The target is a dihydrofolate reductase from a Gammaproteobacteria bacterium: MEIILIAAVDKNLAIGKNGQIPWKIKEDLKFFKEKTEGTSIIMGRSTFDSIGRPLPNRKNIVMTRSPRNRKGVIEVGSREEALKEASQFSKDINVIGGEYIYKEFLPLASKLLITEIDLIVESADAHFPIWDESSWVEKSRIRSSENSIEFSFVEYVKL

The starting design is a 63-residue minibinder: MKLSEEEAERKAQEIIREFEEAMKRATSSEEKERLFDEYMERLEEAYPNNPFFSELYRIYLTN

Predicted starting complex, target first:
Amino acid sequence: MEIILIAAVDKNLAIGKNGQIPWKIKEDLKFFKEKTEGTSIIMGRSTFDSIGRPLPNRKNIVMTRSPRNRKGVIEVGSREEALKEASQFSKDINVIGGEYIYKEFLPLASKLLITEIDLIVESADAHFPIWDESSWVEKSRIRSSENSIEFSFVEYVKL
Amino acid sequence: MKLSEEEAERKAQEIIREFEEAMKRATSSEEKERLFDEYMERLEEAYPNNPFFSELYRIYLTN
């Protein structure tokens, strides 16, 4: 199995503000859908609540200490339970946020799919964890732009 | 003449509803991507710098 963290971040590693995506980049959503379809996805409760319903064609796993029998998802109480459920469906396991979930899975990850957006979001309230650059290698970088916003799809692999 | 903020918001909500219905009927990834591009453009035209683009994102992701 391969544990992948997938995220879009600004220059300060911001991933959100008030539970919303603060930028208009359609290409990133298309990339996200393409990379996650057919896989298990792991997210926190607040991320699921922001999306509002399960993502189709993916095994939706929500980590929560307060399960509410949410329809269309598998609710789990621990990282170990999340990985057990996720590995039953797919070899690639995509961790999709939020901040605490990224922090929880970063030590186990072998790949980061990071969309690096050339913006600074004012008063962001959620951030992707800082990773140890000596432990990760940039494998590829694809530069693009949309709506006058520069960004790159970057793959980092664990040494 | 630009629409008032209230009129722009009303038009945005109509666009969002239409997009959701179109996405439910769409059957291919290519059609879904075309709809997403089309409706994002319509939303921006009706309400420049709108606060609702994340709703189209959510609809695209969940269909």
């Amino acid at each position: 199995m391969e544990i992948i963290l997938i995220a879009a971040v600004d220059k300060n590693l911001a991933i959100g503000k008030n539970g919303q995506i603060p930028w208009k980049i359609k290409e990133d959503l298309k990339f996200f859908k393409e990379k996650t379809e057919g896989t298990s996805i792991i997210m926190g409760r607040s991320t699921f609540d922001s999306i509002g319903r399960p993502l189709p064609n993916r095994k939706n796993i929500v980590m929560t200490r307060s399960p509410r029998n949410r329809k269309g998802v598998i609710e789990v109480g621990s990282r170990e339970e999340a990985l057990k459920e996720a590995s039953q469906f797919s070899k690639d396991i995509n961790v999709i946020g939020g901040e605490y979930i990224y922090k929880e899975f970063l030590p186990l990850a072998s790949k980061l799919l990071i969309t690096e957006i050339d913006l600074i979001v004012e008063s962001a309230d959620a951030h992707f964890p800082i990773w140890d650059e000596s432990s990760w290698v940039e494998k590829s970088r694809i530069r693009s732009s949309e709506n006058s916003i520069e960004f790159s799809f970057v793959e980092y692999v664990k040494l | 003449m630009k629409l008032s903020e209230e009129e722009a918001e009303r038009k945005a909500q109509e666009i969002i509803r239409e997009f959701e219905e179109a996405m439910k009927r769409a059957t291919s990834s290519e059609e879904k991507e075309r709809l997403f591009d089309e409706y994002m453009e319509r939303l921006e035209e009706a309400y420049p710098n709108n606060p609702f683009f994340s709703e189209l994102y959510r609809i695209y992701l969940t269909n």

The site includes a target loop, Q20 to I25, and the helix after it, which carries K26, L29, K30, F32 and K33. Target S50, I51 and R53 lie alongside. The binder meets this lysine-rich surface mainly with its second and third helices.

Every structure and outcome here is computed, not measured. Each mutant is made from the incumbent, the best design so far, and compared with it.

## Mutant 1

Engineered into the starting design, F36→Y, N50→K and S54→A are predicted to loosen binding. The mutant has no reliable pose. Binder F36, on helix 2, had rested against target K26 and L29, where a hydroxyl may be awkward, while the new lysine on helix 3 could repel target K24. The starting design stays.

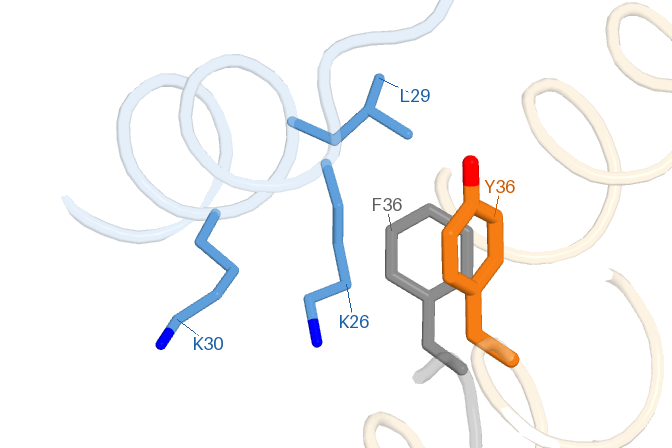
F36→Y beside target K26, L29 and K30, with the old side chain gray, the new one orange and target residues blue. Throughout, dashed lines are the polar contacts of just the one model drawn; the text goes by what most predictions agree on, which may be fewer bonds.

## Mutant 2

The complex with the E41→D, P51→E variant is predicted to be tighter. Binder E41 had no steady partner, but the shorter aspartate forms a salt bridge with target K26. Binder E51 makes no lasting contact, though it adds negative charge toward a positive site and replaces a proline in helix 3. Binder R58 also loses its close approach to the like-charged target R53. Both swaps carry forward.

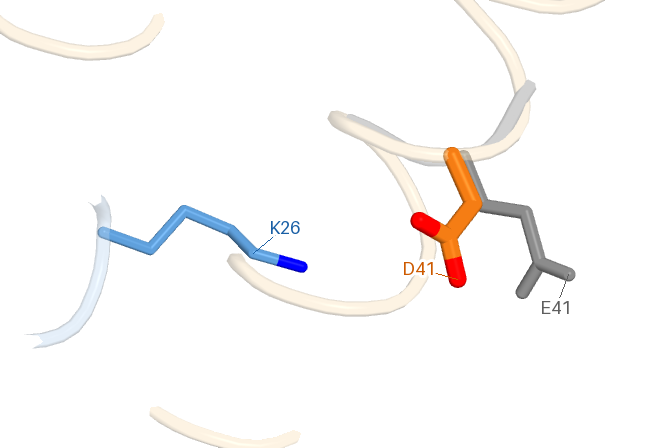
E41→D beside target K26.

## Mutant 3

Following D37→N, E44→K and Y60→W, the binder is expected to bind far less tightly. No dependable pose emerges. Binder D37 had paired with target K26 and K30, and E44 with target K24, so one acid is neutralized and the other reversed. Tryptophan may also fit poorly where Y60 lay against target L29, K30 and K33. The swaps are dropped.

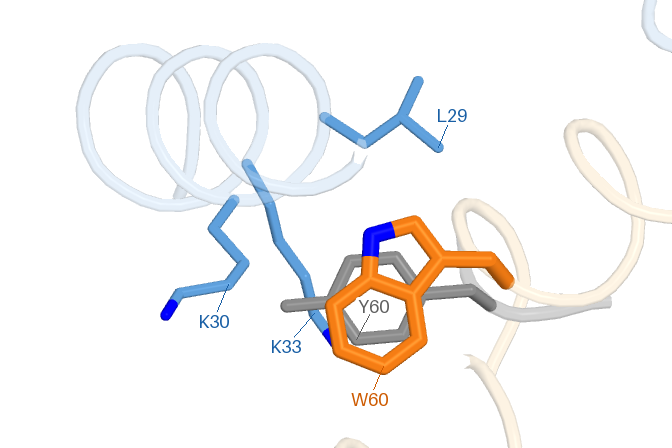
Y60→W beside target L29, K30 and K33.

## Mutant 4

Together, E33→T, M40→W and S54→V loosen predicted binding. Binder T33 still touches target K30, and W40 extends methionine's contact with target K26 to K24. But V54 loses serine's faint touch on target Q20, and binder Y57 loses a hydrogen bond to the backbone of target W23. The extra bulk may disturb the fit along the loop. The incumbent stands.

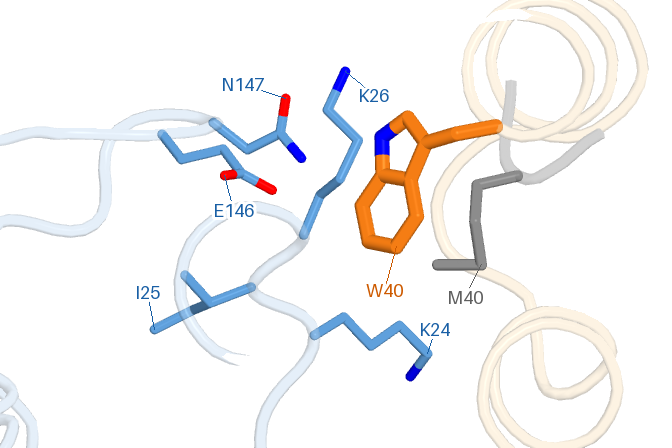
M40→W beside target K24, I25 and K26.

## Mutant 5

The E20→D, D37→A, N63→S variant forms a much weaker predicted complex, with no trustworthy pose. Alanine cannot keep binder D37's salt bridges to target K26 and K30, and shortening E20 on helix 1 may put target R53 out of reach. The terminal N63 only grazed the target, so the acids are the likelier explanation. Nothing is kept.

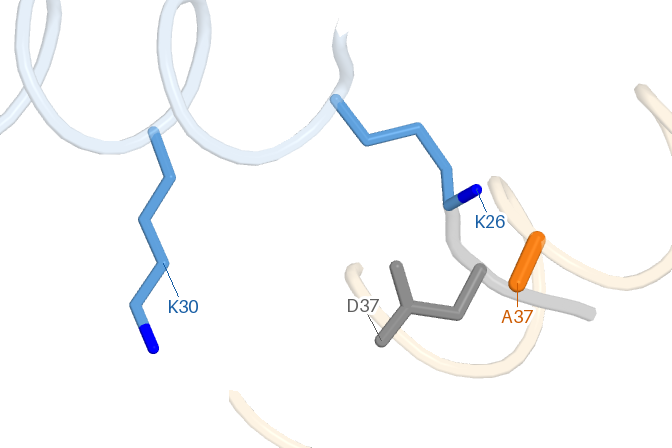
D37→A beside target K26 and K30.

## Mutant 6

After D41→F, S54→A and R58→K, the binder is expected to hold the target less tightly. Phenylalanine gives up the salt bridge to target K26 and finds no partner, while alanine loses the brush with target Q20. Binder R58 had hydrogen-bonded to the backbone at target S50 and I51. Lysine still leans on I51 but bonds only to S50. Any of these losses could contribute, and the incumbent stays.

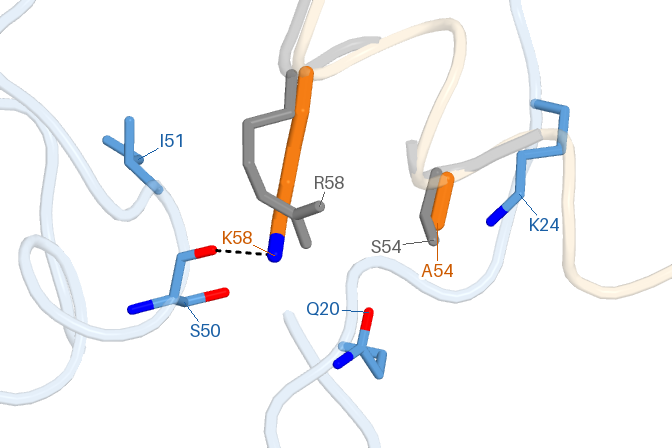
R58→K and S54→A with target Q20, K24, S50 and I51.

## Mutant 7

Introducing M40→F, F53→L and S54→T leaves predicted binding about the same. Binder F40 sits on target K26 as methionine did, and L53 keeps target K24 while losing W23. The light touch on target Q20 goes, as does binder Y57's bond to target W23, so those losses alone probably do not explain mutant 4. Positions 40 and 53 seem to accept other hydrophobic shapes, but the incumbent is retained.

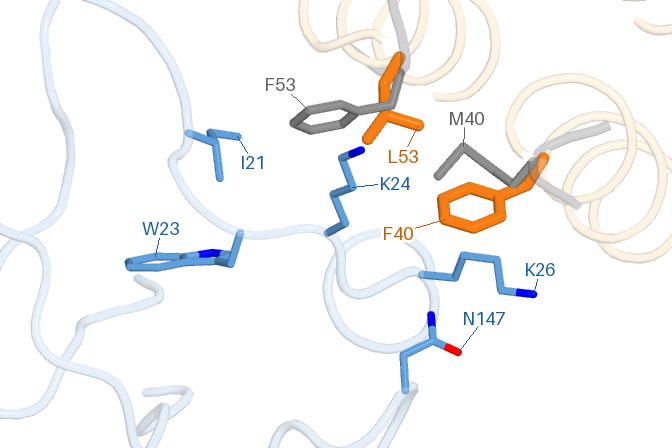
F53→L and M40→F with target W23, K24 and K26.

## Mutant 8

The complex with the R25→K, E44→D, S54→N variant is computed to be tighter. Where serine only skimmed target Q20, asparagine settles against it and hydrogen-bonds to the backbone of target I21. That is the most plausible gain, since binder D44 simply keeps the salt bridge to target K24 and binder position 25 has no steady contact. The improvement comes even though binder D41 loses its bridge to target K26. All three swaps carry forward.

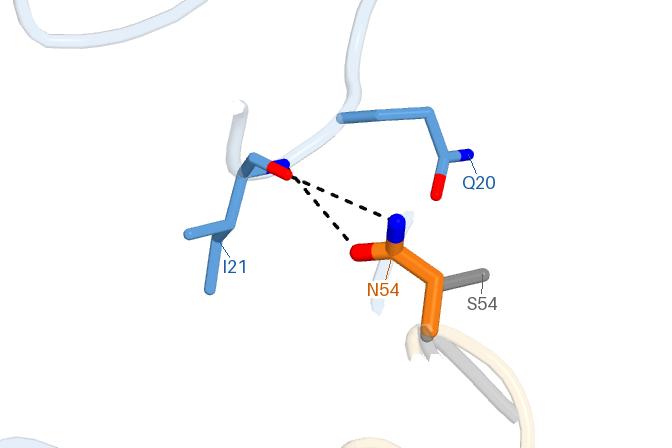
S54→N beside target Q20 and I21.

## Mutant 9

With K32→E and Y60→M, the binder is predicted to bind far less tightly, and its placement becomes uncertain. Binder K32 sat near target K33, so an acid there looks helpful on charge alone. Methionine, however, lacks the broad ring that Y60 laid across target L29, K30 and K33, which may outweigh any benefit. Both swaps are discarded.

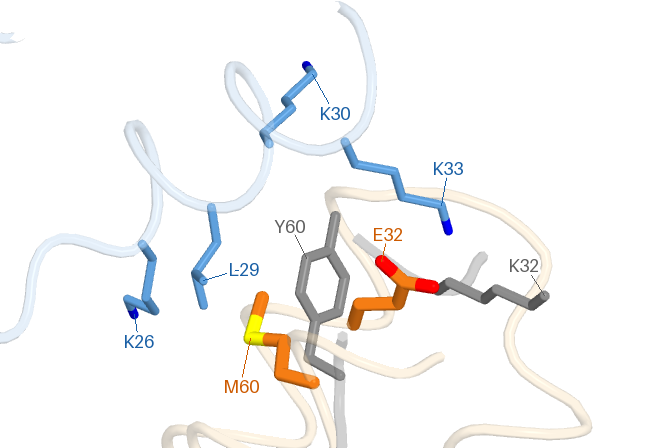
Y60→M and K32→E with target L29, K30 and K33.

## Mutant 10

Built into the incumbent, F36→E, R58→K and L61→D sharply loosen predicted binding. No convincing pose remains. Binder F36 and L61 both covered target L29, with L61 also reaching target F32, and acids there would pay heavily to shed their water. R58→K was compatible with a pose in mutant 6, which points toward the two lost hydrophobes. The incumbent stays.

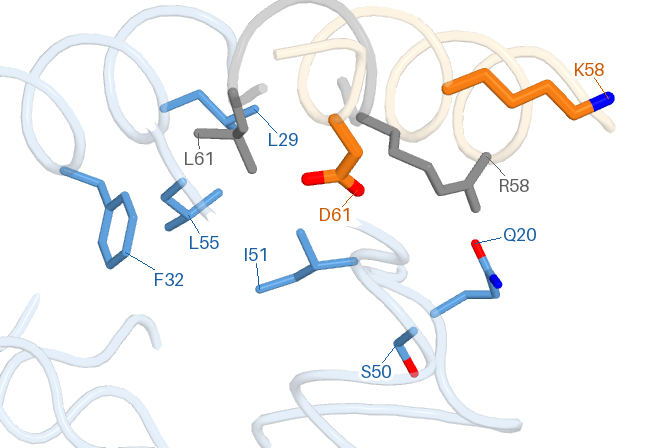
L61→D and R58→K, laid onto the earlier design's pose, with target L29, F32, S50 and I51.

## Mutant 11

The D37→S, F53→M, Y60→W variant makes a far weaker predicted complex and has no settled pose. Serine removes the charge that paired with target K30, and methionine replaces a ring lying on target W23 and K24. As in mutant 3, binder D37 and Y60 change together, so their effects cannot be separated. None of the swaps is kept.

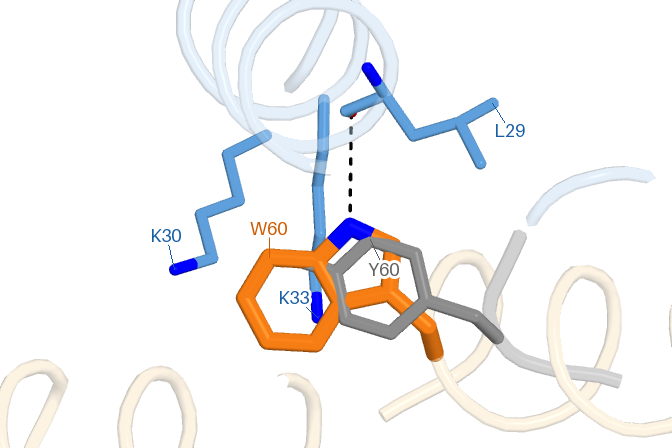
Y60→W beside target L29, K30 and K33.

## Mutant 12

Following D44→E, N50→L and R58→P, the binder is expected to bind much less tightly. Its pose is unresolved. Glutamate at 44 paired with target K24 in earlier designs, and binder N50 scarcely met the target. Proline is the main suspect, because it removes the arginine resting on target I51 and probably distorts helix 3. The incumbent stands.

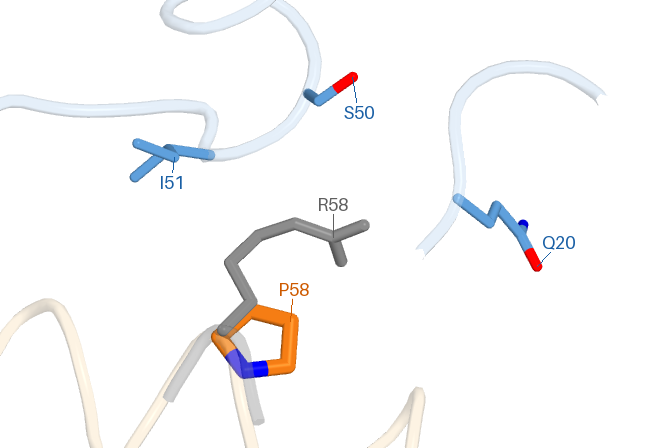
R58→P beside target Q20, S50 and I51.

## Mutant 13

Combining F36→Y, Y57→F and Y60→A greatly loosens predicted binding, leaving no reliable pose. Binder Y57 had nestled against target I21 and L29 and hydrogen-bonded to the backbone at target W23 and I25, which phenylalanine has no hydroxyl to do. Alanine strips away the ring at 60, and position 36 again gains a polar group near target L29. All three are dropped.

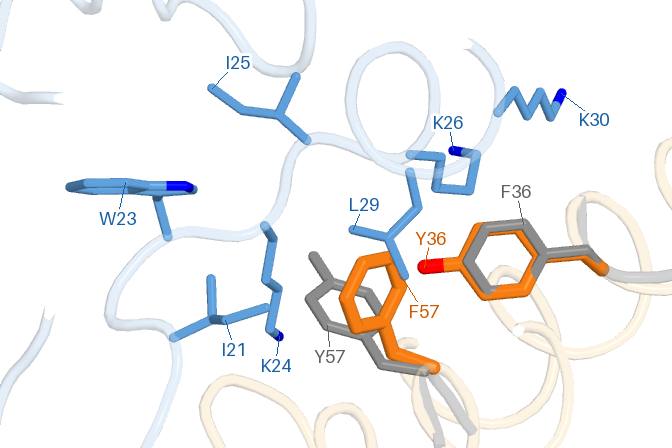
Y57→F and F36→Y, laid onto the earlier design's pose, with target I21, W23, I25, K26 and L29.

## Mutant 14

The complex with the D41→S, D44→A, Y60→N variant is predicted to be far weaker, and no pose is dependable. Binder D41 was only brushing target K26, but D44 held a salt bridge to target K24. Removing both acids probably weakens attraction to the lysines, while asparagine offers little to cover target L29. The incumbent is unchanged.

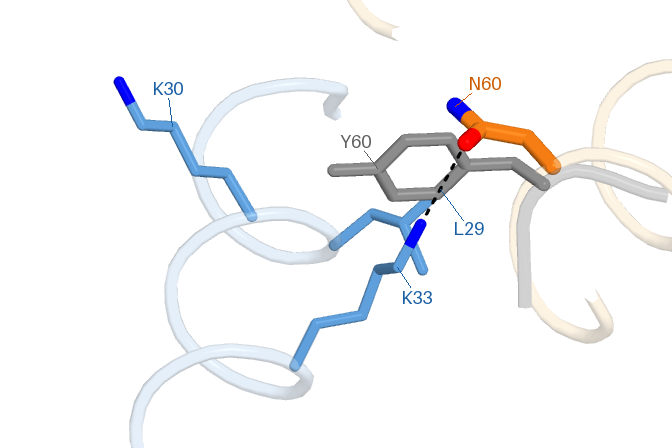
Y60→N beside target L29, K30 and K33.

## Mutant 15

After E5→K and N50→F, the binder is expected to bind more tightly. Binder N50 only grazed target K24, whereas phenylalanine lies against target P22 and W23, ring-shaped partners that suit an aromatic side chain. Position 5 has no steady contact either way, so the new ring is the likelier cause.

Nearby, binder M40 gains target K24, N54 packs against target I21, and D41 recovers its bridge to target K26, although Y57 loses its bond to target I25. Both swaps carry forward.

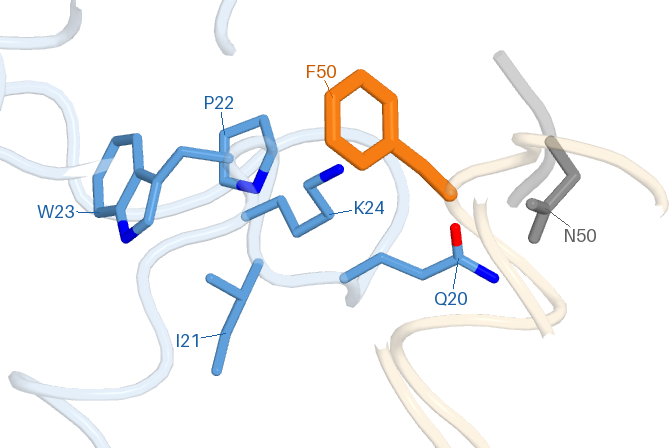
N50→F with target P22, W23 and K24, the old binder laid onto the new pose.

## Mutant 16

Added to the incumbent, F53→Y and Y60→N markedly loosen predicted binding. Binder Y53 rests on target K24 just as phenylalanine did. N60 hydrogen-bonds to target K33 but loses the ring's packing on target L29, K30 and K33. Binder D37 and D41 also lose their salt bridges, although E33 gains one with target K30. The new polar contacts appear to be a poor substitute for the ring, and the incumbent stays.

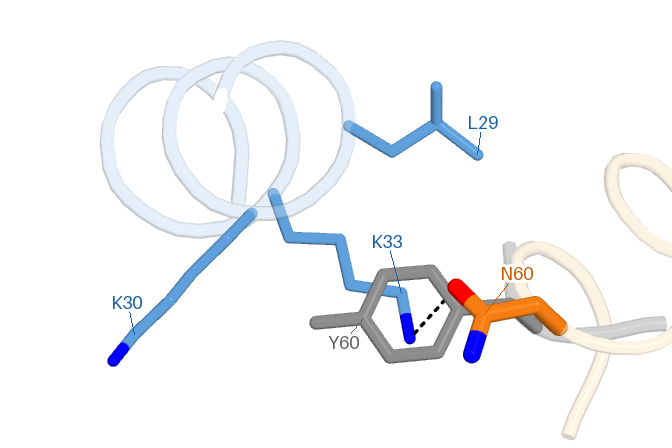
Y60→N beside target L29, K30 and K33.

## Mutant 17

The R58→A, Y60→H variant forms a much looser predicted complex, without a credible pose. Alanine is probably too short to replace arginine against target I51. Histidine keeps a ring at 60, but a smaller, more polar one that may cover target L29 and the neighboring lysines poorly. Neither swap is kept.

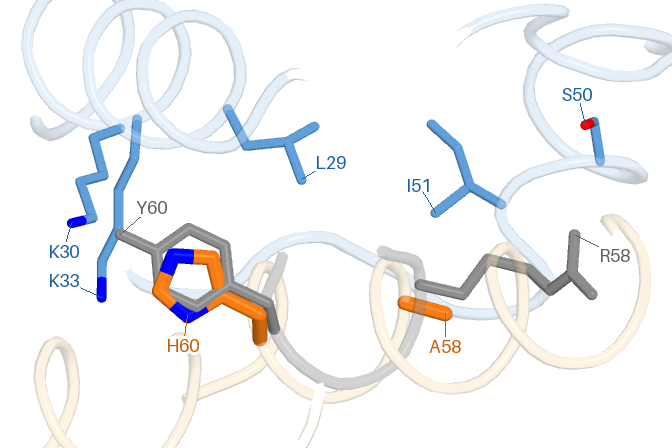
Y60→H and R58→A with target L29, K30, K33, S50 and I51.

## Mutant 18

Following R17→A, E33→D and F53→Y, the binder is predicted to bind more tightly. The contacts do not explain why. Binder D33 still touches target K30, Y53 still touches target K24, position 17 has no steady partner, and Y60 even loses its backbone hydrogen bond to target K33. Removing an arginine may help near so many lysines. Since F53→Y is tolerated here, Y60→N looks responsible for mutant 16's decline. All three swaps carry forward.

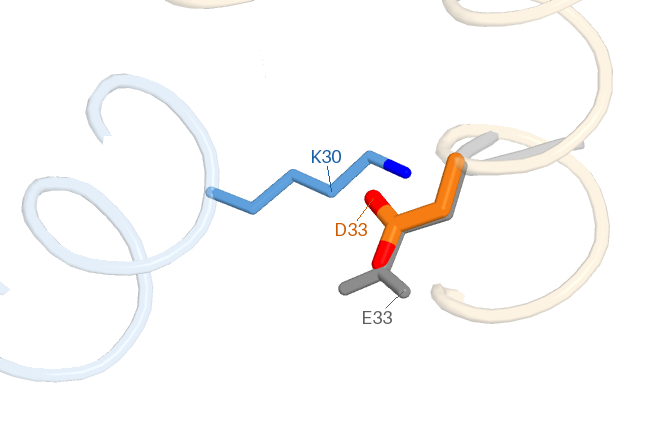
E33→D beside target K30.

## Mutant 19

Engineered into the incumbent, F36→Q, Y53→D and N54→F severely loosen predicted binding. The pose is no longer reliable. Polar side chains replace the rings that met target K26 and L29 at position 36 and target K24 at position 53. Phenylalanine at 54 cannot make asparagine's hydrogen bond to target I21 and may crowd the loop. The swaps are dropped.

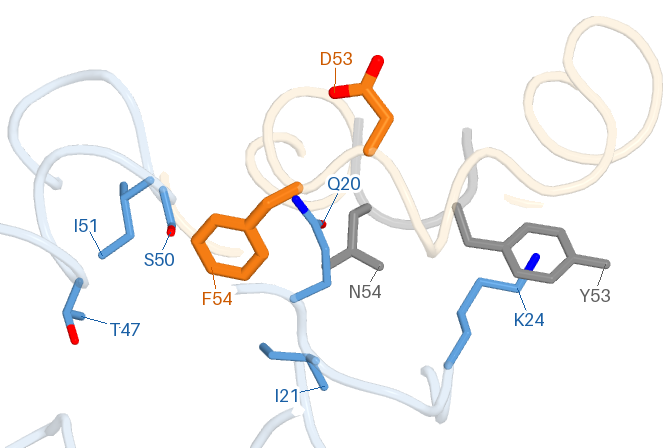
N54→F and Y53→D with target Q20, I21 and K24.

## What this target wants

The best design overall is mutant 18, predicted to bind far more tightly than the start and modelled with a confident interface: MKLSKEEAERKAQEIIAEFEEAMKKATSSEEKDRLFDEYMDRLDEAYPNFEFYNELYRIYLTN

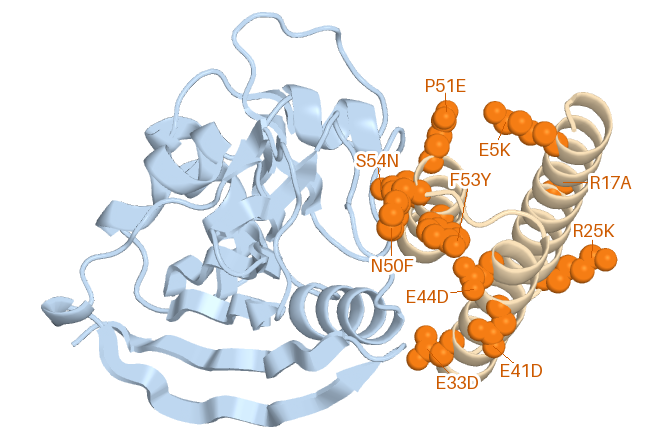
The final complex, with the target pale blue, the binder pale orange and side chains that differ from the start as orange spheres.

The predictions favor a hydrophobic center around target L29, built from binder F36, Y57, Y60 and L61. Tyrosine at 60 has the strongest support: every mutant replacing it fares far worse, although each carries other swaps too. Mutants that change F36 all lose ground as well.

Along the target loop, they favor an aromatic side chain at binder position 50 against P22 and W23, and an asparagine at 54 that can bond to the backbone of I21. Binder positions 40 and 53 are more forgiving, with methionine or phenylalanine at 40 and leucine or an aromatic at 53 lying along the nonpolar stems of the target's lysines. Binder R58 extends the interface to target S50 and I51.

Around this center, the predictions favor acids at binder positions 37, 41 and 44, facing target K30, K26 and K24 respectively. They weigh against removing those charges, putting polar or charged groups in the hydrophobic center, shrinking or enlarging the ring at 60, and placing proline in the middle of helix 3.